Designing a minibinder against a tail fiber assembly protein

The target is a tail fiber assembly protein from Enterobacterales, or possibly one domain of it. Its binding site combines strands, helices and loops, and presents nonpolar side chains alongside polar and acidic ones. All structures and binding effects described here come from computation, and it would take experiments to confirm them.

Target sequence: MKMYKNFNKTDIEALSEKQRELKYNINASYLQDENGDDWYDLQKTFQPDTFKVMFDEKNTVVSIARDASTLFPLNCNIVELDSLPEGAENNGEWIFDGHQVVRGT

Starting minibinder, 93 residues: SIVDALIDVAFNNDDASDDELIDKLKEKLEAMDVPYDAFKRADGSKFESPDDVARFIFLAQGSGKSKNVSPSLRERIKESAKGLLEYLMALAQ

Structure prediction before any mutation:
């Protein structure tokens, strides 16, 4: 199970030369997790058929995608899962409990 | 900005069906004279049509589900979508 926690905007000092150029010209934002992993690099490591689940600091599921490129996990976490419970969706009623997505109360 | 206008369409049409929202996004791109190659996919590959861009924005918006969540969660999804689209326009420079 791949899980990446606490994505935040990458500080200007941590950006590569290429990233700094894009940030200054267009004010693009880059994200990295708590270990310094860049979000756009991490996307390349996921399997295509898995579910990428974006969840917040309260473990509420914010977004679900098979294509991680549709996600921007600012102030959130990401977990890659092989399957989801029937009916799981990004409607605010689901949480990640540390192992799986479950319906919240 | 172009992104702000697209986000406004994506998050201010709660009465629209999924297909109607996608059509409204396509119409907004046309109205602003924004070509679909003004954006690039995160892997650097091209979008193939205005429909392709509109469907991507629909997915980034939460596939129509964001209207059913709390205002604070909705704003988080909105900020996420905005940051993403700004990045994809930057890639197309």
């Amino acid at each position: 199970m791949k899980m990446y926690k606490n994505f935040n905007k990458t500080d200007i000092e941590a950006l590569s030369e290429k990233q700094r150029e894009l940030k200054y010209n267009i004010n693009a934002s880059y994200l990295q997790d708590e270990n310094g992993d860049d979000w756009y690099d991490l996307q390349k490591t996921f399997q295509p058929d898995t579910f990428k689940v974006m969840f917040d600091e309260k473990n509420t599921v914010v977004s679900i995608a098979r294509d991680a490129s549709t996600l921007f996990p600012l102030n959130c976490n990401i977990v890659e899962l092989d399957s989801l419970p029937e009916g799981a969706e990004n409607n605010g009623e689901w949480i990640f409990d540390g192992h799986q997505v479950v319906r919240g109360t | 900005s172009i992104v702000d206008a697209l986000i406004d369409v994506a998050f201010n049409n709660d009465d629209a069906s999924d297909d109607e929202l996608i059509d409204k996004l396509k119409e907004k791109l046309e109205a602003m004279d924004v070509p679909y190659d003004a954006f690039k996919r995160a892997d650097g590959s091209k979008f193939e049509s205005p429909d392709d861009v509109a469907r991507f924005i629909f997915l980034a918006q939460g596939s129509g589900k964001s209207k059913n969540v709390s205002p604070s969660l909705r704003e988080r999804i909105k900020e996420s979508a905005k940051g993403l689209l700004e990045y994809l326009m930057a890639l197309a420079q």

The binder engages mainly through helix 4, where L73, S80, L84, Y87 and A90 lie against a target surface that includes V62, F72, T70, Y40 and I26. From helix 3, F56 and L59 meet target T70, while binder R76 and K65 form salt bridges. Each candidate is made from the best design so far, the incumbent, and compared with it. Mutations always refer to the binder.

The first candidate, R76L/L84M, is predicted to diminish binding greatly. Leucine cannot replace arginine's salt bridges to target D56 and E57, and methionine alters the side chain facing target T70 and F72. The candidate has no reliable modelled placement, so its new contacts are unknown and neither mutation can be singled out.

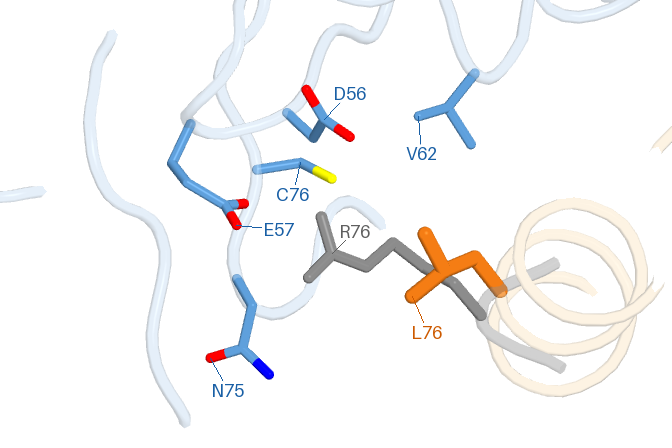
R76L near target D56, E57 and V62, with the old side chain in gray, the new one in orange and target residues in blue. Here and below, any dashes link polar atoms that lie close in one sampled model; the description keeps to bonds found in a majority of the models.

L59A/L84E/E86M is also expected to diminish binding sharply, and its position on the target is uncertain. Both leucines rest against target T70 in the incumbent, whereas E86 only grazes target I26 and N27. Shortening one leucine and replacing the other with a charge plausibly costs nonpolar contact.

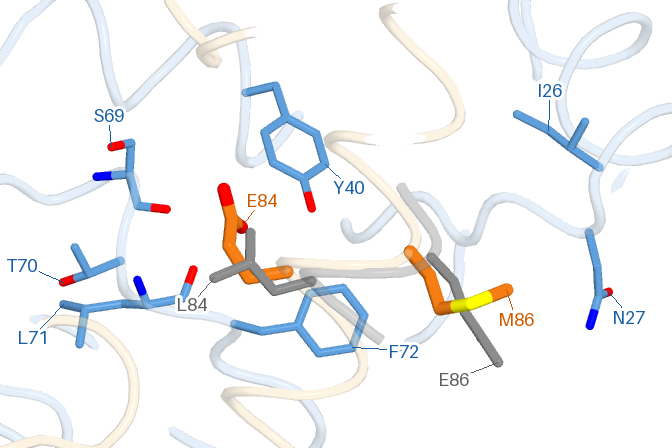
L84E and E86M with target I26, N27, T70 and F72.

With I77F, predicted binding is greatly diminished. This helix 4 isoleucine hardly reaches target V62, so lost contact explains little. The rigid ring may be hard to accommodate, but there is no dependable bound structure in which to check.

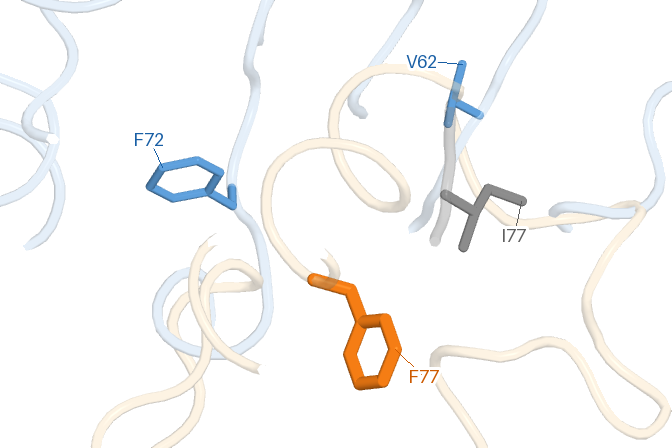
I77F overlaid on the incumbent's pose, beside target V62 and F72.

Y87I, further along helix 4, is predicted to diminish binding severely. The tyrosine lies against target Y30 and Y40, and with isoleucine no convincing complex emerges. Since this is the only mutation, it suggests that a short, branched side chain cannot stand in for a broad ring among these aromatics.

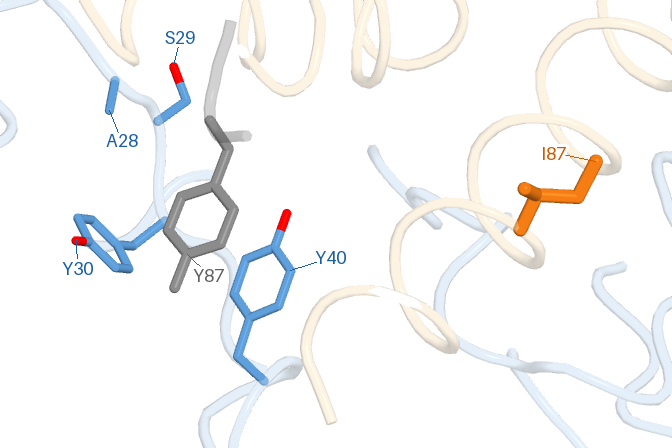
Y87I overlaid on the incumbent's pose, near target Y30 and Y40.

For F56Y/E86Y, the prediction is much diminished binding, with no trustworthy placement. F56 sits against target S69 and T70 and acquires a hydroxyl, while E86, at the fringe near target I26 and N27, becomes a bulky aromatic. The old contacts do not reveal which change matters.

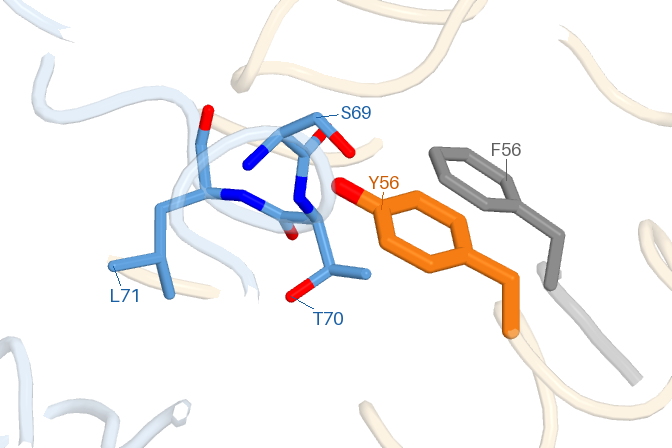
F56Y superimposed on the incumbent's pose, with target S69, T70 and L71.

G62L/A90F is computed to diminish binding greatly. Loop residue G62 skims target N90, and A90 touches target I26. Both mutations add bulk, and replacing glycine also restricts the backbone. Crowding or loop strain could be responsible, though the bound arrangement is unresolved.

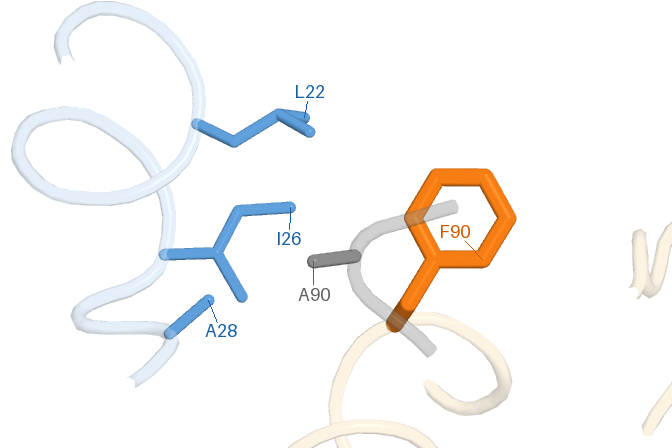
A90F superimposed on the incumbent's pose, with target L22, I26 and A28.

K65A/R76K is predicted to boost binding and becomes the incumbent. In the binder's loop, A65 gives up lysine's salt bridge to target E89 and its contact with target N90. K76 keeps the bridges to target D56 and E57 but loses arginine's contacts with target V62 and C76. These losses do not explain the gain, although they suggest that the loop's salt bridge is dispensable.

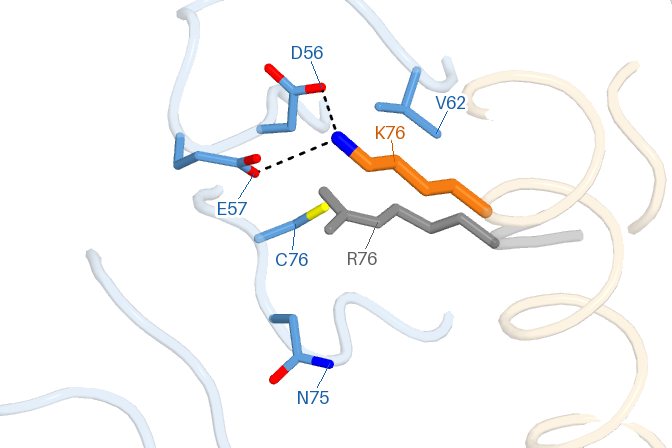
R76K beside target D56, E57, V62 and C76.

On this background, F56S/G62T/Q93V is expected to diminish binding. Serine loses the ring's contacts with target S69 and T70, T62 finds no lasting partner, and V93 at the binder's end has less contact with target I26 than glutamine does. Binder L84 also loses target F72. Reduced surface contact is a reasonable explanation.

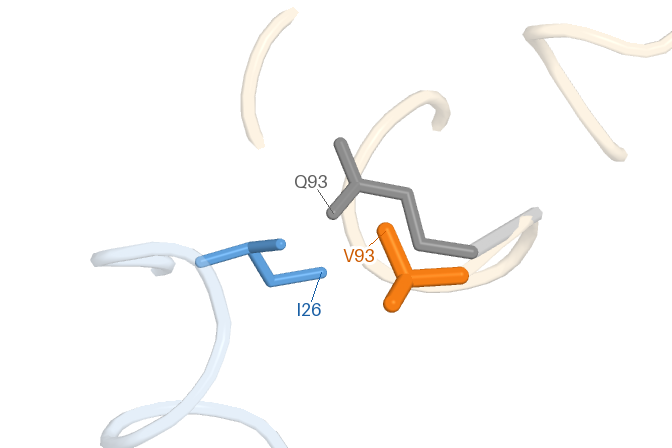
Q93V next to target I26.

F56Y/I77Y/L91V diminishes predicted binding. Y56 adds hydrogen bonds to target S69, including its backbone, and Y77 leans on target V62 while hydrogen bonding to the backbone of target N90. Meanwhile, V91 loses a faint contact with target I26, and binder L84 separates from target F72. New hydrogen bonds need not yield a net gain, since polar groups must shed water to form them.

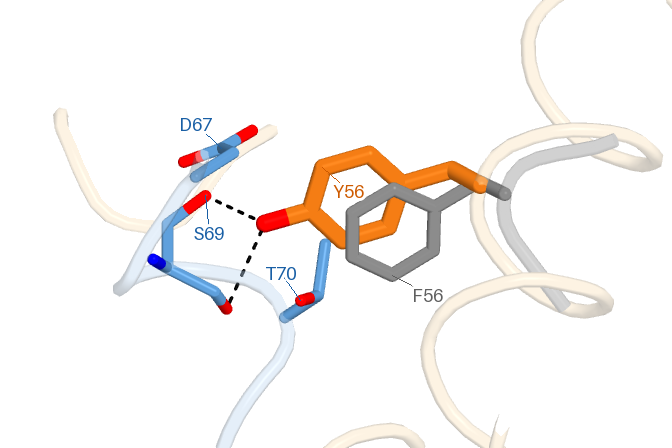
F56Y with target D67, S69 and T70.

L84K alone is predicted to diminish binding greatly. Leucine touches target T70 and F72, whereas lysine lies along target S69, T70 and L71 and hydrogen bonds to the backbone there. Binder E79 also loses target L74. The new bonds probably fail to repay the cost of confining a charge at a partly nonpolar site.

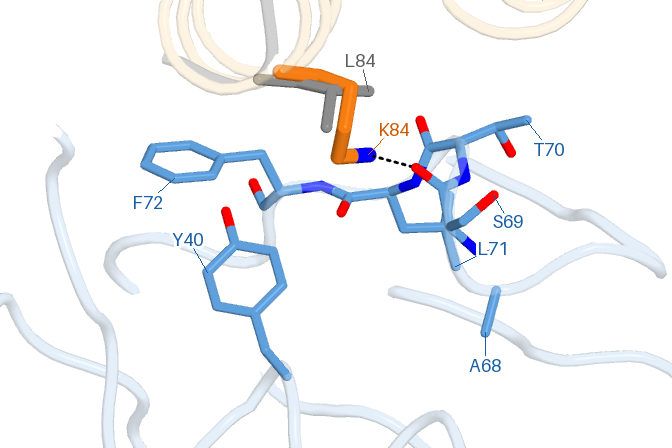
L84K among target S69, T70, L71 and F72.

With K76Y/Y87I, binding is expected to diminish steeply, and no reliable complex is obtained. The pair removes both the charge that meets target D56 and E57 and the ring that meets target A28, Y30 and Y40. Y87I is already unfavorable alone, so this says little about K76Y.

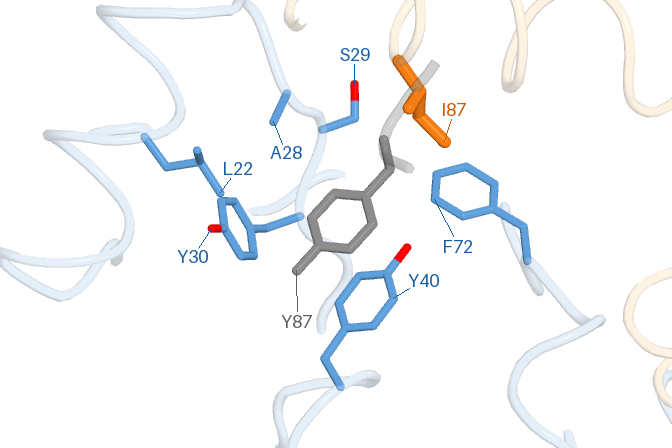
Y87I laid over the incumbent's pose, near target A28, Y30 and Y40.

L84V is predicted to boost binding greatly and is carried forward. Valine retains target T70 and F72 and adds L71. Elsewhere, binder A60, K76 and S80 gain contacts with target T70, V62 and M54, respectively, although binder A42 leaves target Y40. A smaller nonpolar side chain appears to let helices 3 and 4 settle closer to the target.

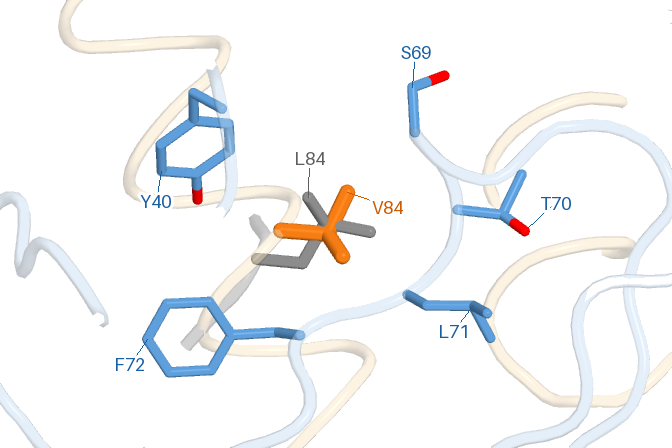
L84V among target T70, L71 and F72.

K76F/I77F/A90H strongly diminishes computed binding and leaves the placement uncertain. It removes the charge paired with target D56 and E57, repeats the unfavorable I77F near target V62, and enlarges the alanine facing target I26. Any of these could contribute.

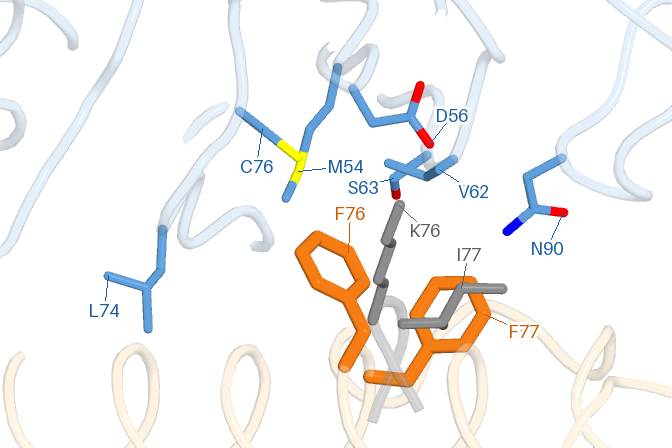
K76F and I77F with target D56, V62 and N90.

L73F/V84I is predicted to diminish binding greatly. F73 extends leucine's contact with target V62 to V61, N90 and G92, while I84 keeps valine's partners. However, binder A60 loses target T70, and K76 loses its bridge to target E57. The added bulk at one or both positions may prop the interface apart.

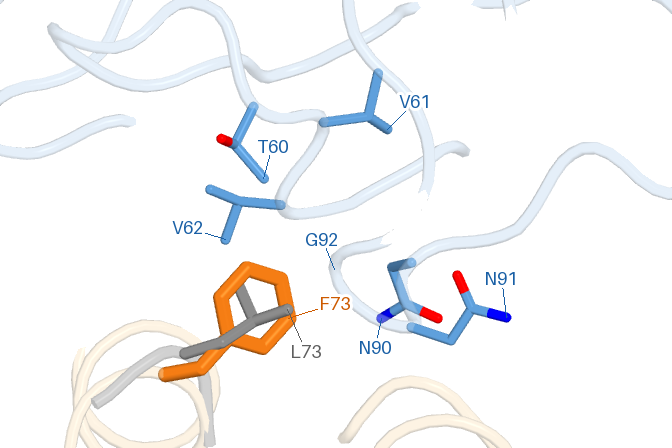
L73F near target V61, V62, N90 and G92.

For A65R/V69L/K76D, modelled binding is sharply diminished. R65 makes no persistent contact, and L69 touches target N91 just as valine does. D76, however, trades lysine's salt bridges for a negative charge close to target D56. Repulsion is a likely contributor, despite a new hydrogen bond from binder S63 to target N90.

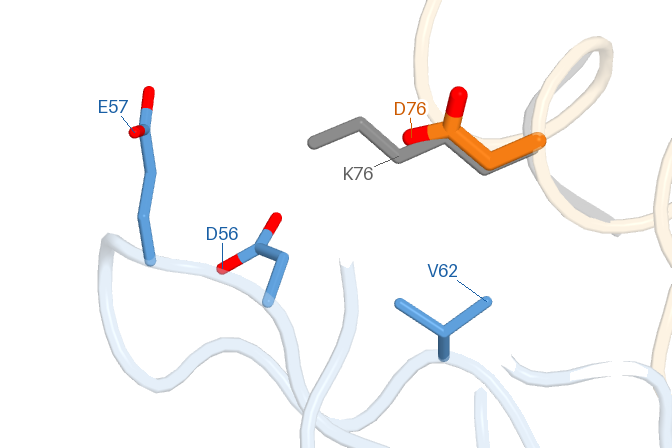
K76D beside target D56, E57 and V62.

A42Y/S80V/E86S is expected to diminish binding severely, with no well-defined complex. Loop residue A42 and helix residue E86 are marginal to the incumbent's interface, but S80 nestles against target M54 and F72 and hydrogen bonds to the latter's backbone. Valine's branching and lack of a hydroxyl may spoil that fit, though the large Y42 could also interfere.

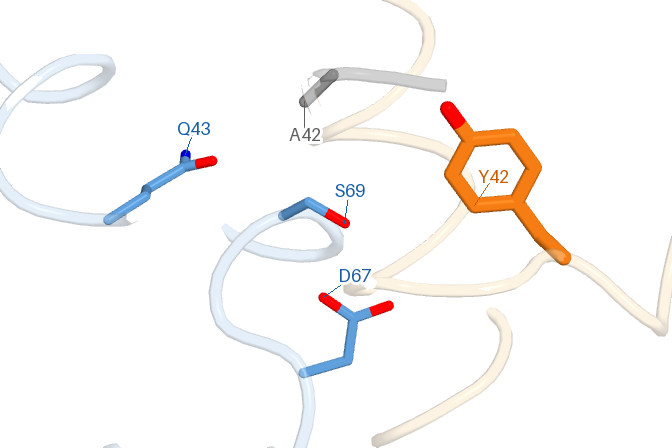
A42Y laid over the incumbent's pose, near target Q43, D67 and S69.

F56N/A65N/Y87D is predicted to diminish binding greatly, and it too cannot be placed reliably. A65 has only glancing contacts, but F56 covers target T70 and Y87 meets target Y30 and Y40. Exchanging both rings for short polar groups probably removes useful contact surface.

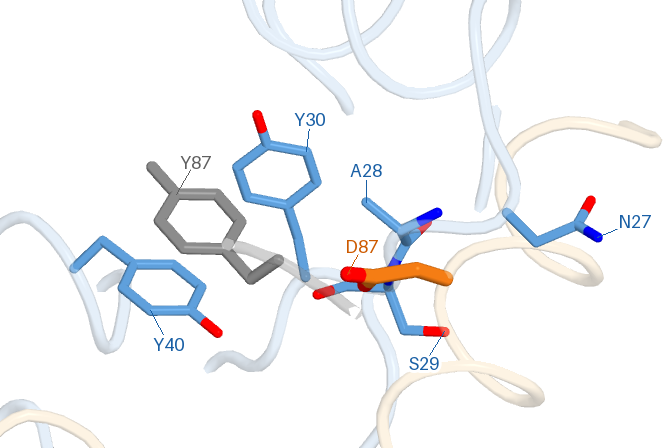
Y87D overlaid on the incumbent's pose, with target A28, Y30 and Y40.

K76Y by itself is computed to diminish binding greatly. Tyrosine touches target D56, V62, N75 and C76, but cannot form lysine's salt bridges to target D56 and E57. This single mutation is the clearest sign that positive charge matters more here than broader contact.

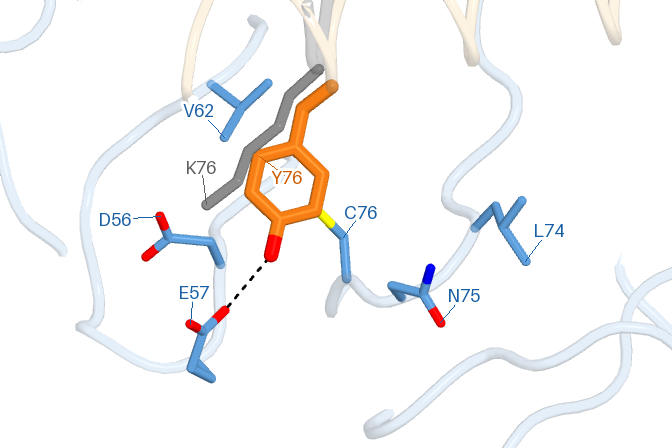
K76Y with target D56, E57, V62, N75 and C76.

F56Y/I57V/V84A is predicted to boost binding and replaces the incumbent. Y56 stays against target T70 and adds hydrogen bonds to the target's S69 side chain and the backbone of S69 and T70. A84 keeps only target T70, and binder position 57 has no sustained contact before or after. Binder Q61 and S63 gain hydrogen bonds to target N90 and E89, respectively. The smaller A84 may help Y56 fit, which would be consistent with F56Y faring poorly in candidates that have L84, but none of these mutations is tested alone.

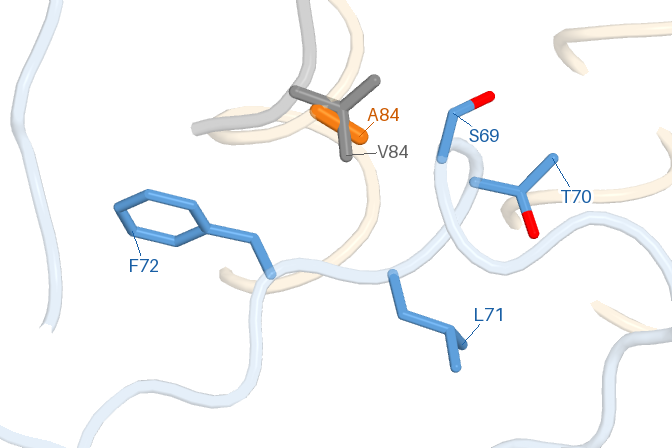
V84A beside target S69, T70, L71 and F72.

This candidate is the best overall. It carries F56Y/I57V/K65A/R76K/L84A relative to the start, a set predicted to boost binding greatly, and its interface is modelled with confidence.

Final sequence: SIVDALIDVAFNNDDASDDELIDKLKEKLEAMDVPYDAFKRADGSKFESPDDVARYVFLAQGSGASKNVSPSLREKIKESAKGALEYLMALAQ

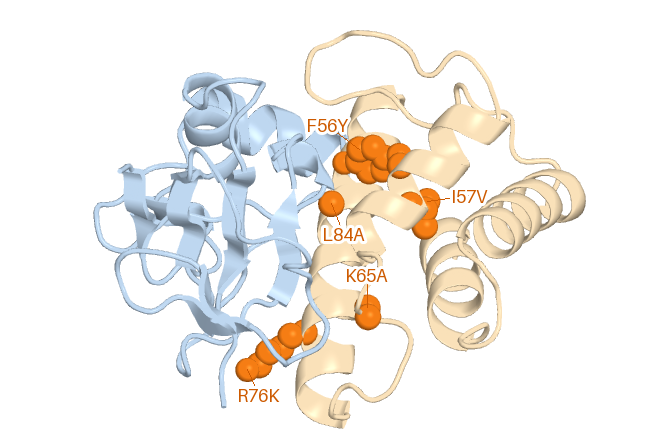
The whole final complex, with the target in pale blue, the binder in pale orange and side chains that differ from the start as orange spheres.

For this target, the predictions favor a closely seated helix 4 with a positive charge at binder position 76, facing target D56 and E57, and an aromatic ring at 87, against target Y40. Between them, position 84 does best small and nonpolar, as valine or, in the final combination, alanine. The best design also keeps L73 and I77 against target V62, S80 bonded to the backbone of target F72, and A90 against target I26, although of these only I77 is tested alone. From helix 3, it offers an aromatic at 56 to target S69 and T70, while binder Q61, S63 and G64 form hydrogen bonds with the target loop at E89 and N90.

The predictions disfavor neutral or acidic residues at binder position 76, charge at 84, loss of the ring at 87 and phenylalanine at 77. More tentatively, they argue against losing the ring at 56 or adding bulk at 73, 80 and 90. Along this surface, they favor compact fit and matched charge over larger side chains that simply touch more of the target.